# Nanobody substitutions against a YCII-related protein

The target is a YCII-related domain-containing protein from Paraburkholderia.

Target sequence: MASNVRERLAGLLGLPLFAILSSDVEDPQVLEPHLNDHLDYMIGLEKHGLLFGSGPFKNSRGHLTGGGLTIVRAPTFEDARRLAEQDPFVKNGLRTFDVRSWTLSEGSLTLTISFSDQSVKVV

Starting nanobody, numbered sequentially like the target: QVQLVESGGGVVQPGRSLRLSCAASGSISSFYFMGWYRQAPGKQRELVASINVGTGLTNYADSVKGRFTISRDNSKNTMYLQMNSLKPEDTAVYYCYASRAKRRSGGNTKIIFYWGQGTQVTVSS

The predicted pose of the binder on its target:
Amino acid sequence: MASNVRERLAGLLGLPLFAILSSDVEDPQVLEPHLNDHLDYMIGLEKHGLLFGSGPFKNSRGHLTGGGLTIVRAPTFEDARRLAEQDPFVKNGLRTFDVRSWTLSEGSLTLTISFSDQSVKVV
Amino acid sequence: QVQLVESGGGVVQPGRSLRLSCAASGSISSFYFMGWYRQAPGKQRELVASINVGTGLTNYADSVKGRFTISRDNSKNTMYLQMNSLKPEDTAVYYCYASRAKRRSGGNTKIIFYWGQGTQVTVSS
Repeated sequence: MASNVRERLAGLLGLPLFAILSSDVEDPQVLEPHLNDHLDYMIGLEKHGLLFGSGPFKNSRGHLTGGGLTIVRAPTFEDARRLAEQDPFVKNGLRTFDVRSWTLSEGSLTLTISFSDQSVKVV
Repeated sequence: QVQLVESGGGVVQPGRSLRLSCAASGSISSFYFMGWYRQAPGKQRELVASINVGTGLTNYADSVKGRFTISRDNSKNTMYLQMNSLKPEDTAVYYCYASRAKRRSGGNTKIIFYWGQGTQVTVSS
């Protein structure tokens, strides 16, 4: 094997995270009574530094599926699982999930901060 | 396919009790959650009570805690809602529901909901 490949892999970011893959829902309108509690849960994760990022899935026609991806900072699978179980959607049986270890290795993020209007753009 | 049929609704005076039943046509052992929602005229449908089929853990809306109890009889494929100390504010159509988690080959798991037709509960003096 080319030894250069192992060195190149070792030089990558290698940030250990956990991906929480949430189930789809046949009729997303069932989520509506629980949306405020769900948003409070997500904002709480963010404010405690536990949320790396999250977002809903869309199908090939551009429609929300009811599922989503949530990436969290947690030390173990069990801790990540416990975070997922606190989601009001999960607690009320509107969602199930799978947890996977996810190592962020490649990619980029660019921030542009404009002083004239104190704005931030993320790319 | 799953059918859910509610019964036990009616008109009662404040402070009295009713017991709602929800009979399932299929096996309830494969459900993910079962429970009750209610909807009063002009209001959004709200969760009343639910039970996680696999763990037995229950959840209740704050407005009904201590007064309502959800239970089930697996031998009869039936879920119950015991409603004690009823108030006029409990007046609504009550819907039982159940959910299943359907795994798909090569795809994401999907949660499928089944609903009953609803049973009217009216609490009036």

All structures and binding outcomes here are computed predictions, and none comes from an assay.

## CDR3 and the target's D24 loop

Q: Does K110L leave the target bound more firmly than the starting design does?

A: Yes, far more firmly, by prediction. Leucine keeps lysine's packing against target D24, V25 and E26, and binder I111 now also reaches V25. Lysine forms no salt bridge here, so a nonpolar side chain probably fits better. This variant becomes the parent, the best design so far, on which the next step builds.

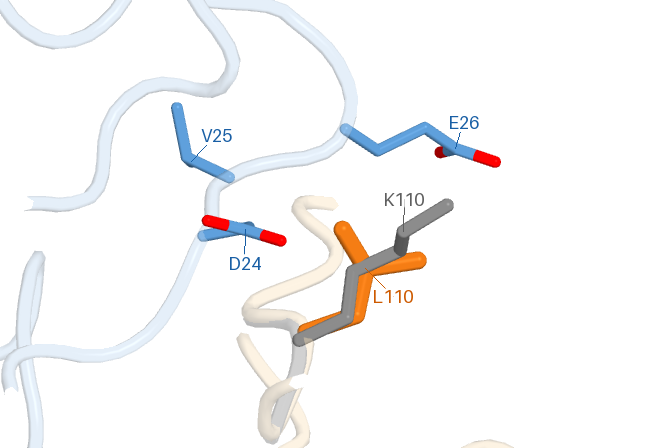
K110L beside target D24, V25 and E26, with the old side chain gray, the new one orange and target residues blue. The close-ups each come from a single predicted structure, whose polar contacts are dashed; only those that persist from model to model count as bonds in the text.

Q: Does the R104K variant bind more tightly or more loosely than the parent?

A: More loosely, in the model. Binder R104 forms a salt bridge with target D24, while lysine finds no lasting contact. The charge is unchanged, so arginine's reach and broad guanidinium group probably matter. The parent stays.

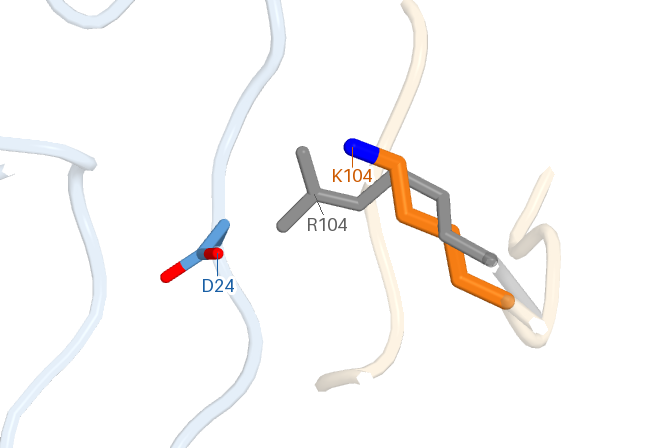
R104K near target D24.

## CDR1 and the target's K91 to G93

Q: How do F33Y and R104K together affect the favourability of binding?

A: It is predicted to fall sharply. In the parent, F33 rests against target K91, N92 and G93. The variant cannot be placed reliably on the target, so its contacts explain nothing, and tyrosine's share of the loss is uncertain. Both are dropped.

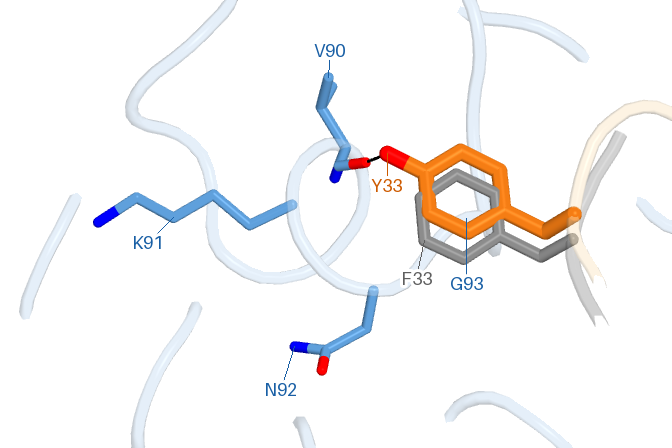
F33Y beside target V90, K91, N92 and G93.

Q: Does F33M reduce affinity?

A: Yes, predicted affinity drops steeply, again without a trustworthy pose. Methionine is nonpolar but flexible, which suggests that target K91 to G93 favors phenylalanine's flat, rigid ring. F33 stays.

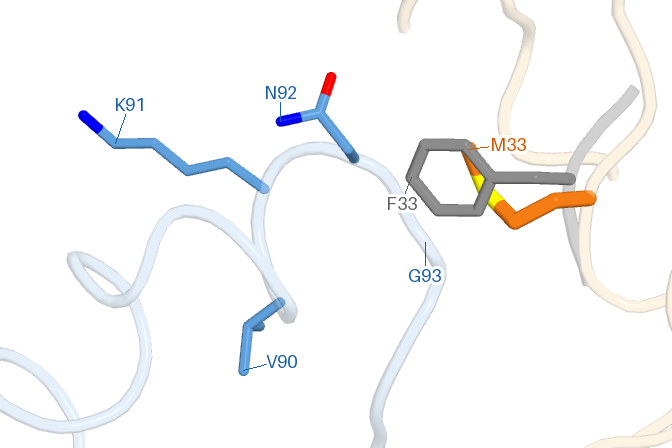
F33M beside target V90, K91, N92 and G93.

## Along CDR3

Q: Is the N108G variant a stronger binder than the parent?

A: No, it is predicted to be about equivalent. Glycine gives up asparagine's hydrogen bond to the target's S22 backbone and its packing on S23 and D24. A new salt bridge between binder R103 and target D98 may compensate. The parent keeps N108.

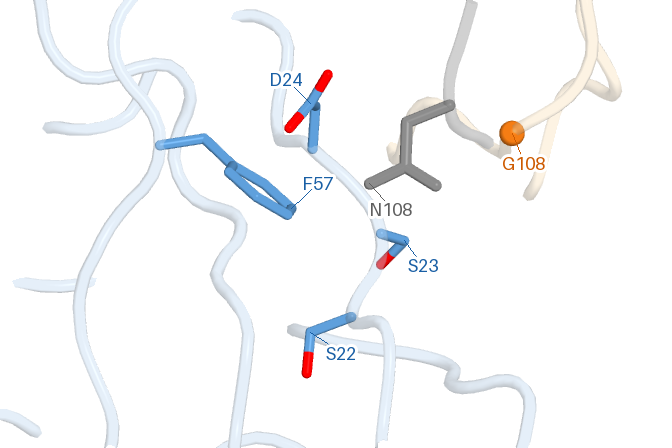
N108G near target S22, S23, D24 and F57.

Q: Is the pair R104K and T109N deleterious to binding?

A: Yes, deleterious in the model. Asparagine preserves threonine's packing on target S23 and its backbone hydrogen bond with D24. Lysine again loses the D24 salt bridge, the likely cause given its result alone. The pair is discarded.

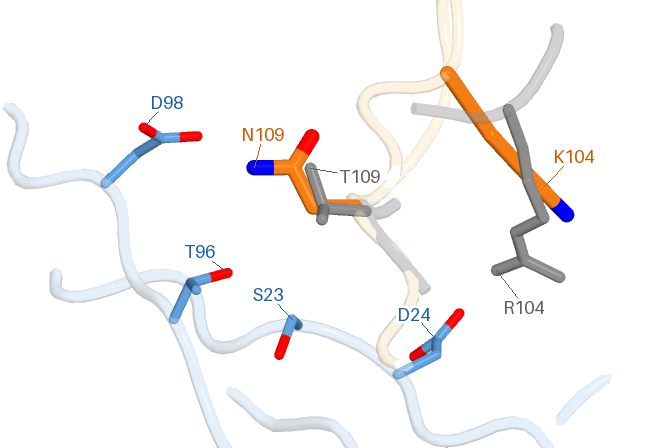
T109N and R104K near target S23, D24, T96 and D98.

Q: Does F113W leave the target held more firmly?

A: No, far less firmly, by prediction. Binder F113 sits against target V30 and L94, and tryptophan yields no dependable pose. Its larger ring system may not fit there. The parent stands.

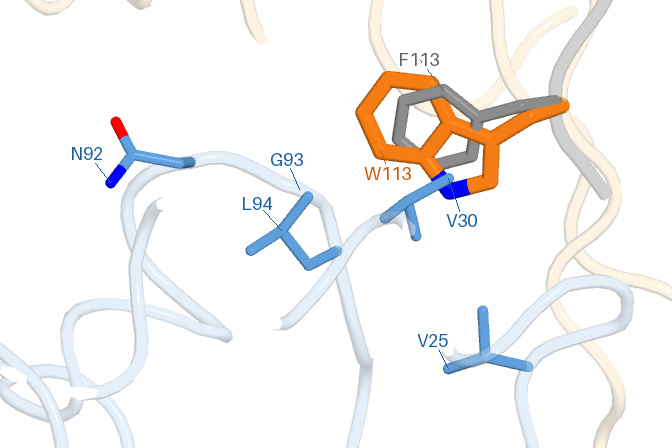
F113W among target V25, V30, N92, G93 and L94.

Q: With A101V and T109N, is binding tighter or looser?

A: Tighter, as computed. Alanine only grazes target T96, whereas the larger valine packs against it. N109 keeps the backbone bond with target D24 and trades S23 packing for a hydrogen bond to T96, while binder N108 gains contact with target L21. Better coverage of T96 may explain the gain, though neither substitution is isolated. Both enter the parent.

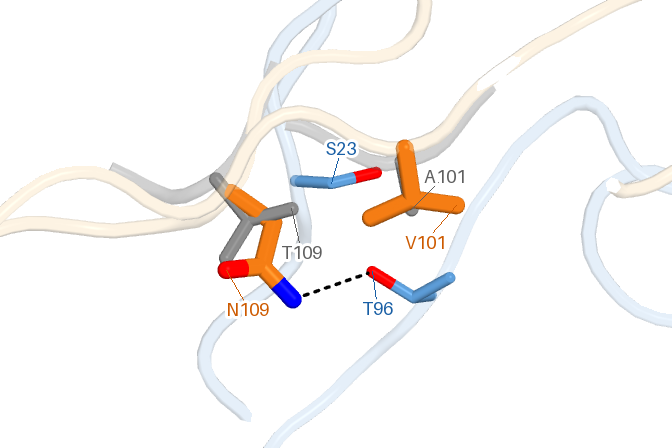
T109N and A101V beside target S23 and T96.

Q: How do N109S and I112K change the favourability of binding?

A: It goes down greatly in the model. The shorter serine keeps the backbone bond with target D24 but loses the bond to T96, and binder N108 leaves target S23. K112 still packs on target E26 and adds a salt bridge to it, yet that does not rescue the pair. Neither is kept.

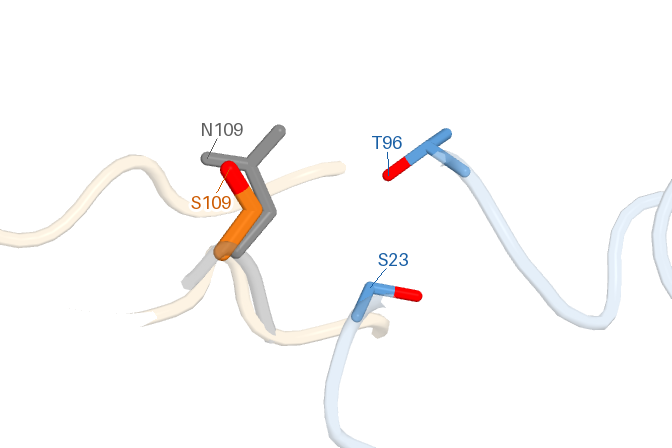
N109S near target S23 and T96.

Q: Does S99G lower affinity?

A: Yes, predicted affinity is much lower. Serine merely brushes target G93, but its removal rearranges the interface. Binder Y32, N108 and N109 lose contacts with target G93, S23 and T96, respectively. Binder L47 and Y97 gain contacts with target N92, and N108 with target F57. Glycine may loosen the base of CDR3, and S99 stays.

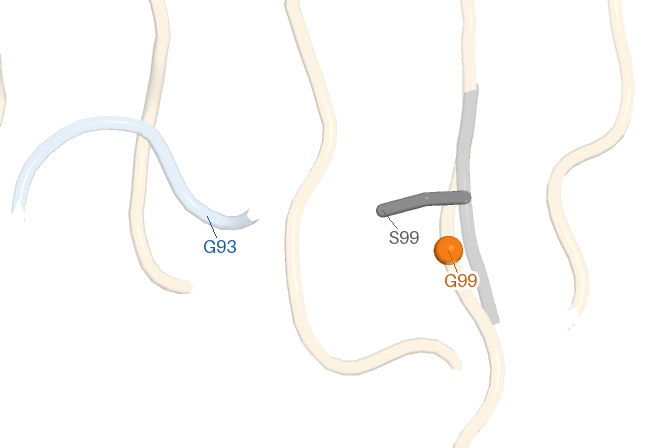
S99G near target G93.

Q: Does R104K make the present parent a stronger binder?

A: No, it is predicted to be far weaker. The salt bridge to target D24 disappears here too, reinforcing the inference that positive charge alone is insufficient. R104 stays.

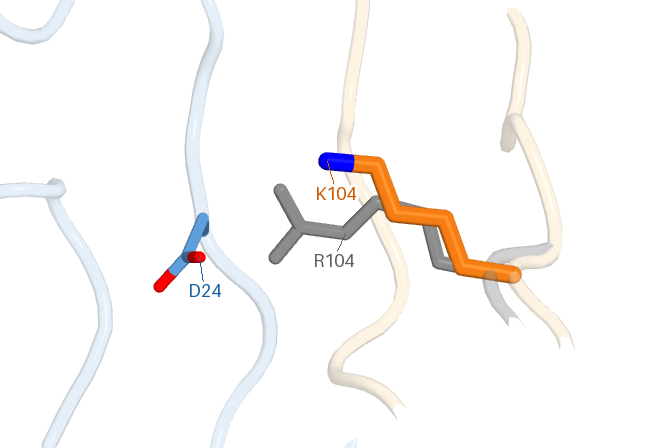
R104K near target D24.

Q: Is L110F harmful to binding?

A: Yes, severely, by prediction. The ring still lies against target D24 and E26 but loses V25, and binder N109 loses its bond to target T96. Leucine's shape seems to matter beyond its nonpolar character, and it is retained.

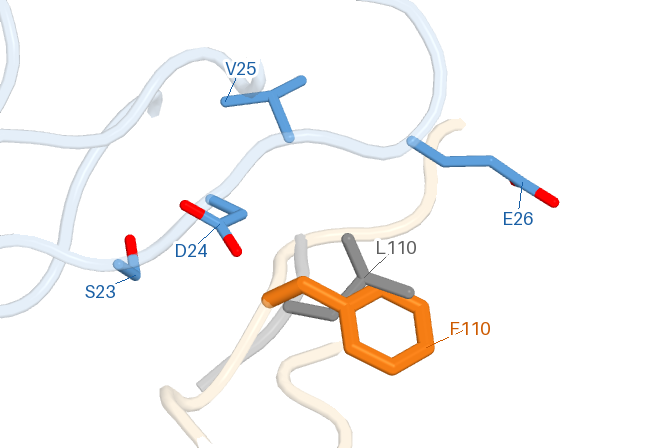
L110F beside target S23, D24, V25 and E26.

Q: Do L110N and I112T together give a firmer hold?

A: No, the modelled hold is far weaker. N110 stays against target D24 but swaps packing on V25 and E26 for hydrogen bonds to their backbone. T112 keeps its packing on target E26 and adds a hydrogen bond to it. Binder Q44 gains target P33, while binder N108 loses target L21. The new polar bonds may not repay the lost packing and displaced water. Both are dropped.

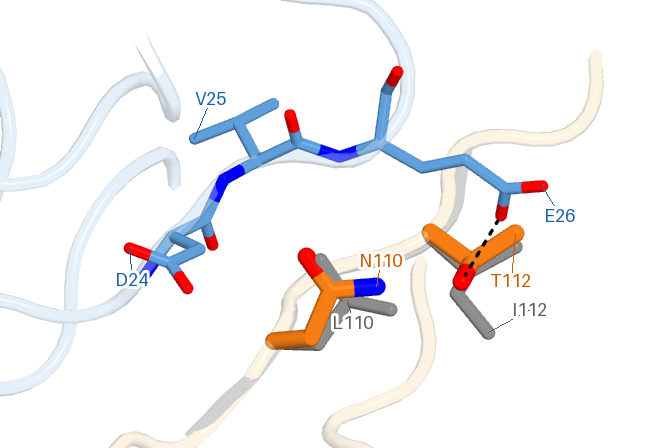
L110N and I112T along target D24, V25 and E26.

## Around the target's T96, E26, V30 and N92

Q: Does the variant with Y32R and N109L bind more tightly or more loosely?

A: Much more loosely, as predicted. In the parent, Y32 packs on target G93 and T96, and N109 hydrogen-bonds to T96, which leucine's side chain cannot do. With no credible pose, the loss cannot be assigned to either substitution. The parent is unchanged.

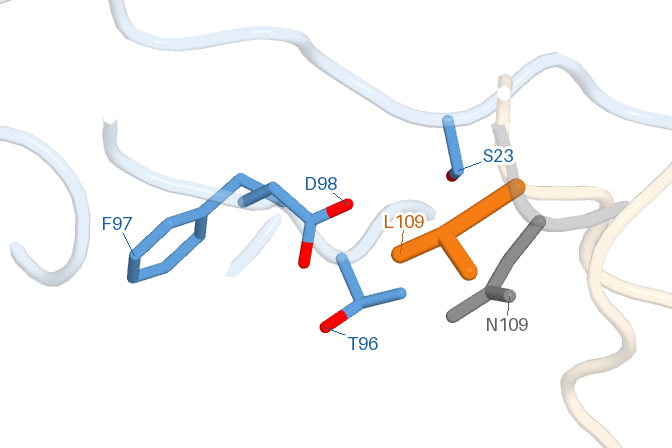
N109L near target S23, T96, F97 and D98.

Q: What does I112V do to the favourability of binding?

A: It is essentially unaffected in the model. Valine packs on target E26 as isoleucine does, so the extra carbon appears dispensable. The parent keeps I112.

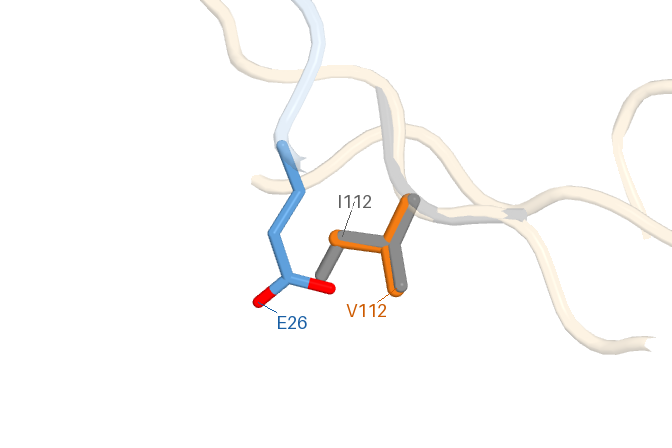
I112V beside target E26.

Q: Does F113V reduce affinity?

A: No, it raises predicted affinity. Valine keeps contact with target V30 and gives up L94. Binder Y37 now packs on target P33, and binder Y97 and S99 hydrogen-bond to the backbone of target N92 and G93, respectively. A smaller side chain may let the surfaces settle closer, consistent with tryptophan's result. V113 joins the parent.

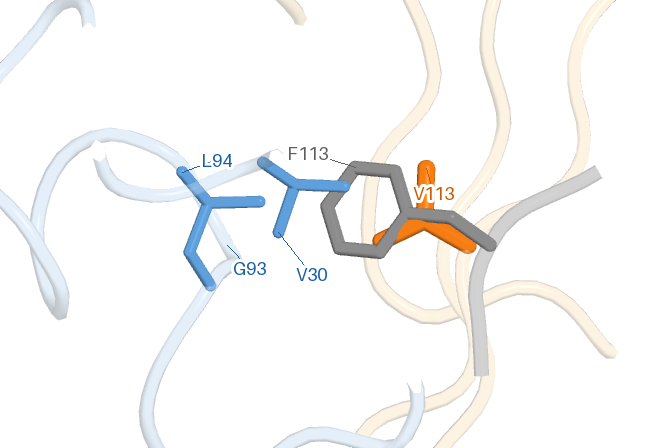
F113V near target V30, G93 and L94.

Q: Do N59R and N109D make a stronger binder?

A: No, they are computed to be about equivalent to the parent. D109 preserves asparagine's bonds to target D24 and T96. In CDR2, R59 gives up a hydrogen bond to target N92 and packs on K91, bringing like charges together. The effects may be small or may cancel. Neither is adopted.

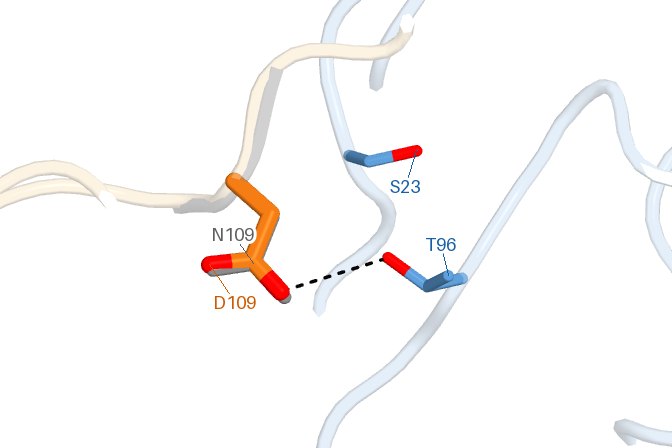
N109D near target S23 and T96.

## The interface as a whole

The best design carries A101V, T109N, K110L and F113V. It is predicted to bind far better than the start, with a confidently modelled interface.

Final sequence: QVQLVESGGGVVQPGRSLRLSCAASGSISSFYFMGWYRQAPGKQRELVASINVGTGLTNYADSVKGRFTISRDNSKNTMYLQMNSLKPEDTAVYYCYASRVKRRSGGNNLIIVYWGQGTQVTVSS

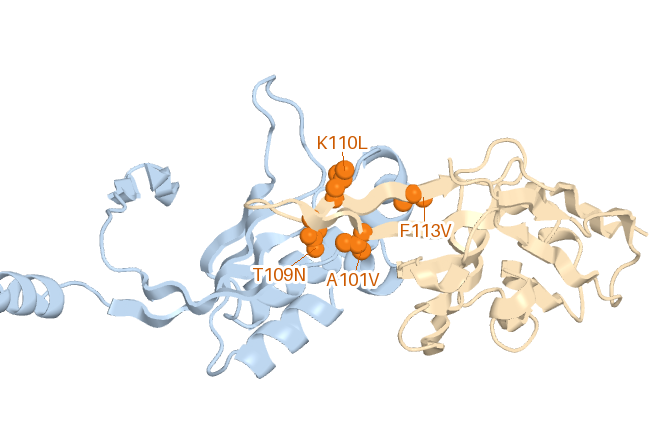
The final complex, with the target pale blue, the binder pale orange and side chains that differ from the start as orange spheres.

The predictions favor a CDR3 whose backbone pairs with target D24 and E26 through binder N109 and I111. Position 110 suits leucine, which packs on target V25, and 104 suits arginine, which bridges to target D24. At target T96, they favor valine at 101 together with a hydrogen-bonding side chain at 109, either asparagine or possibly aspartate. Against target V30, position 113 does best with compact valine.

Around target K91 to G93, the predictions favor keeping binder F33 and S99. Binder Y32, N59 and Y97 also contact this region, while framework Y37 and L47 meet target H34. Position 108 tolerates glycine, and 112 tolerates valine.

The predictions argue against lysine at 104, methionine at 33, glycine at 99, phenylalanine at 110 and tryptophan at 113. They also caution against adding polar bonds at the expense of close packing along target D24 to E26.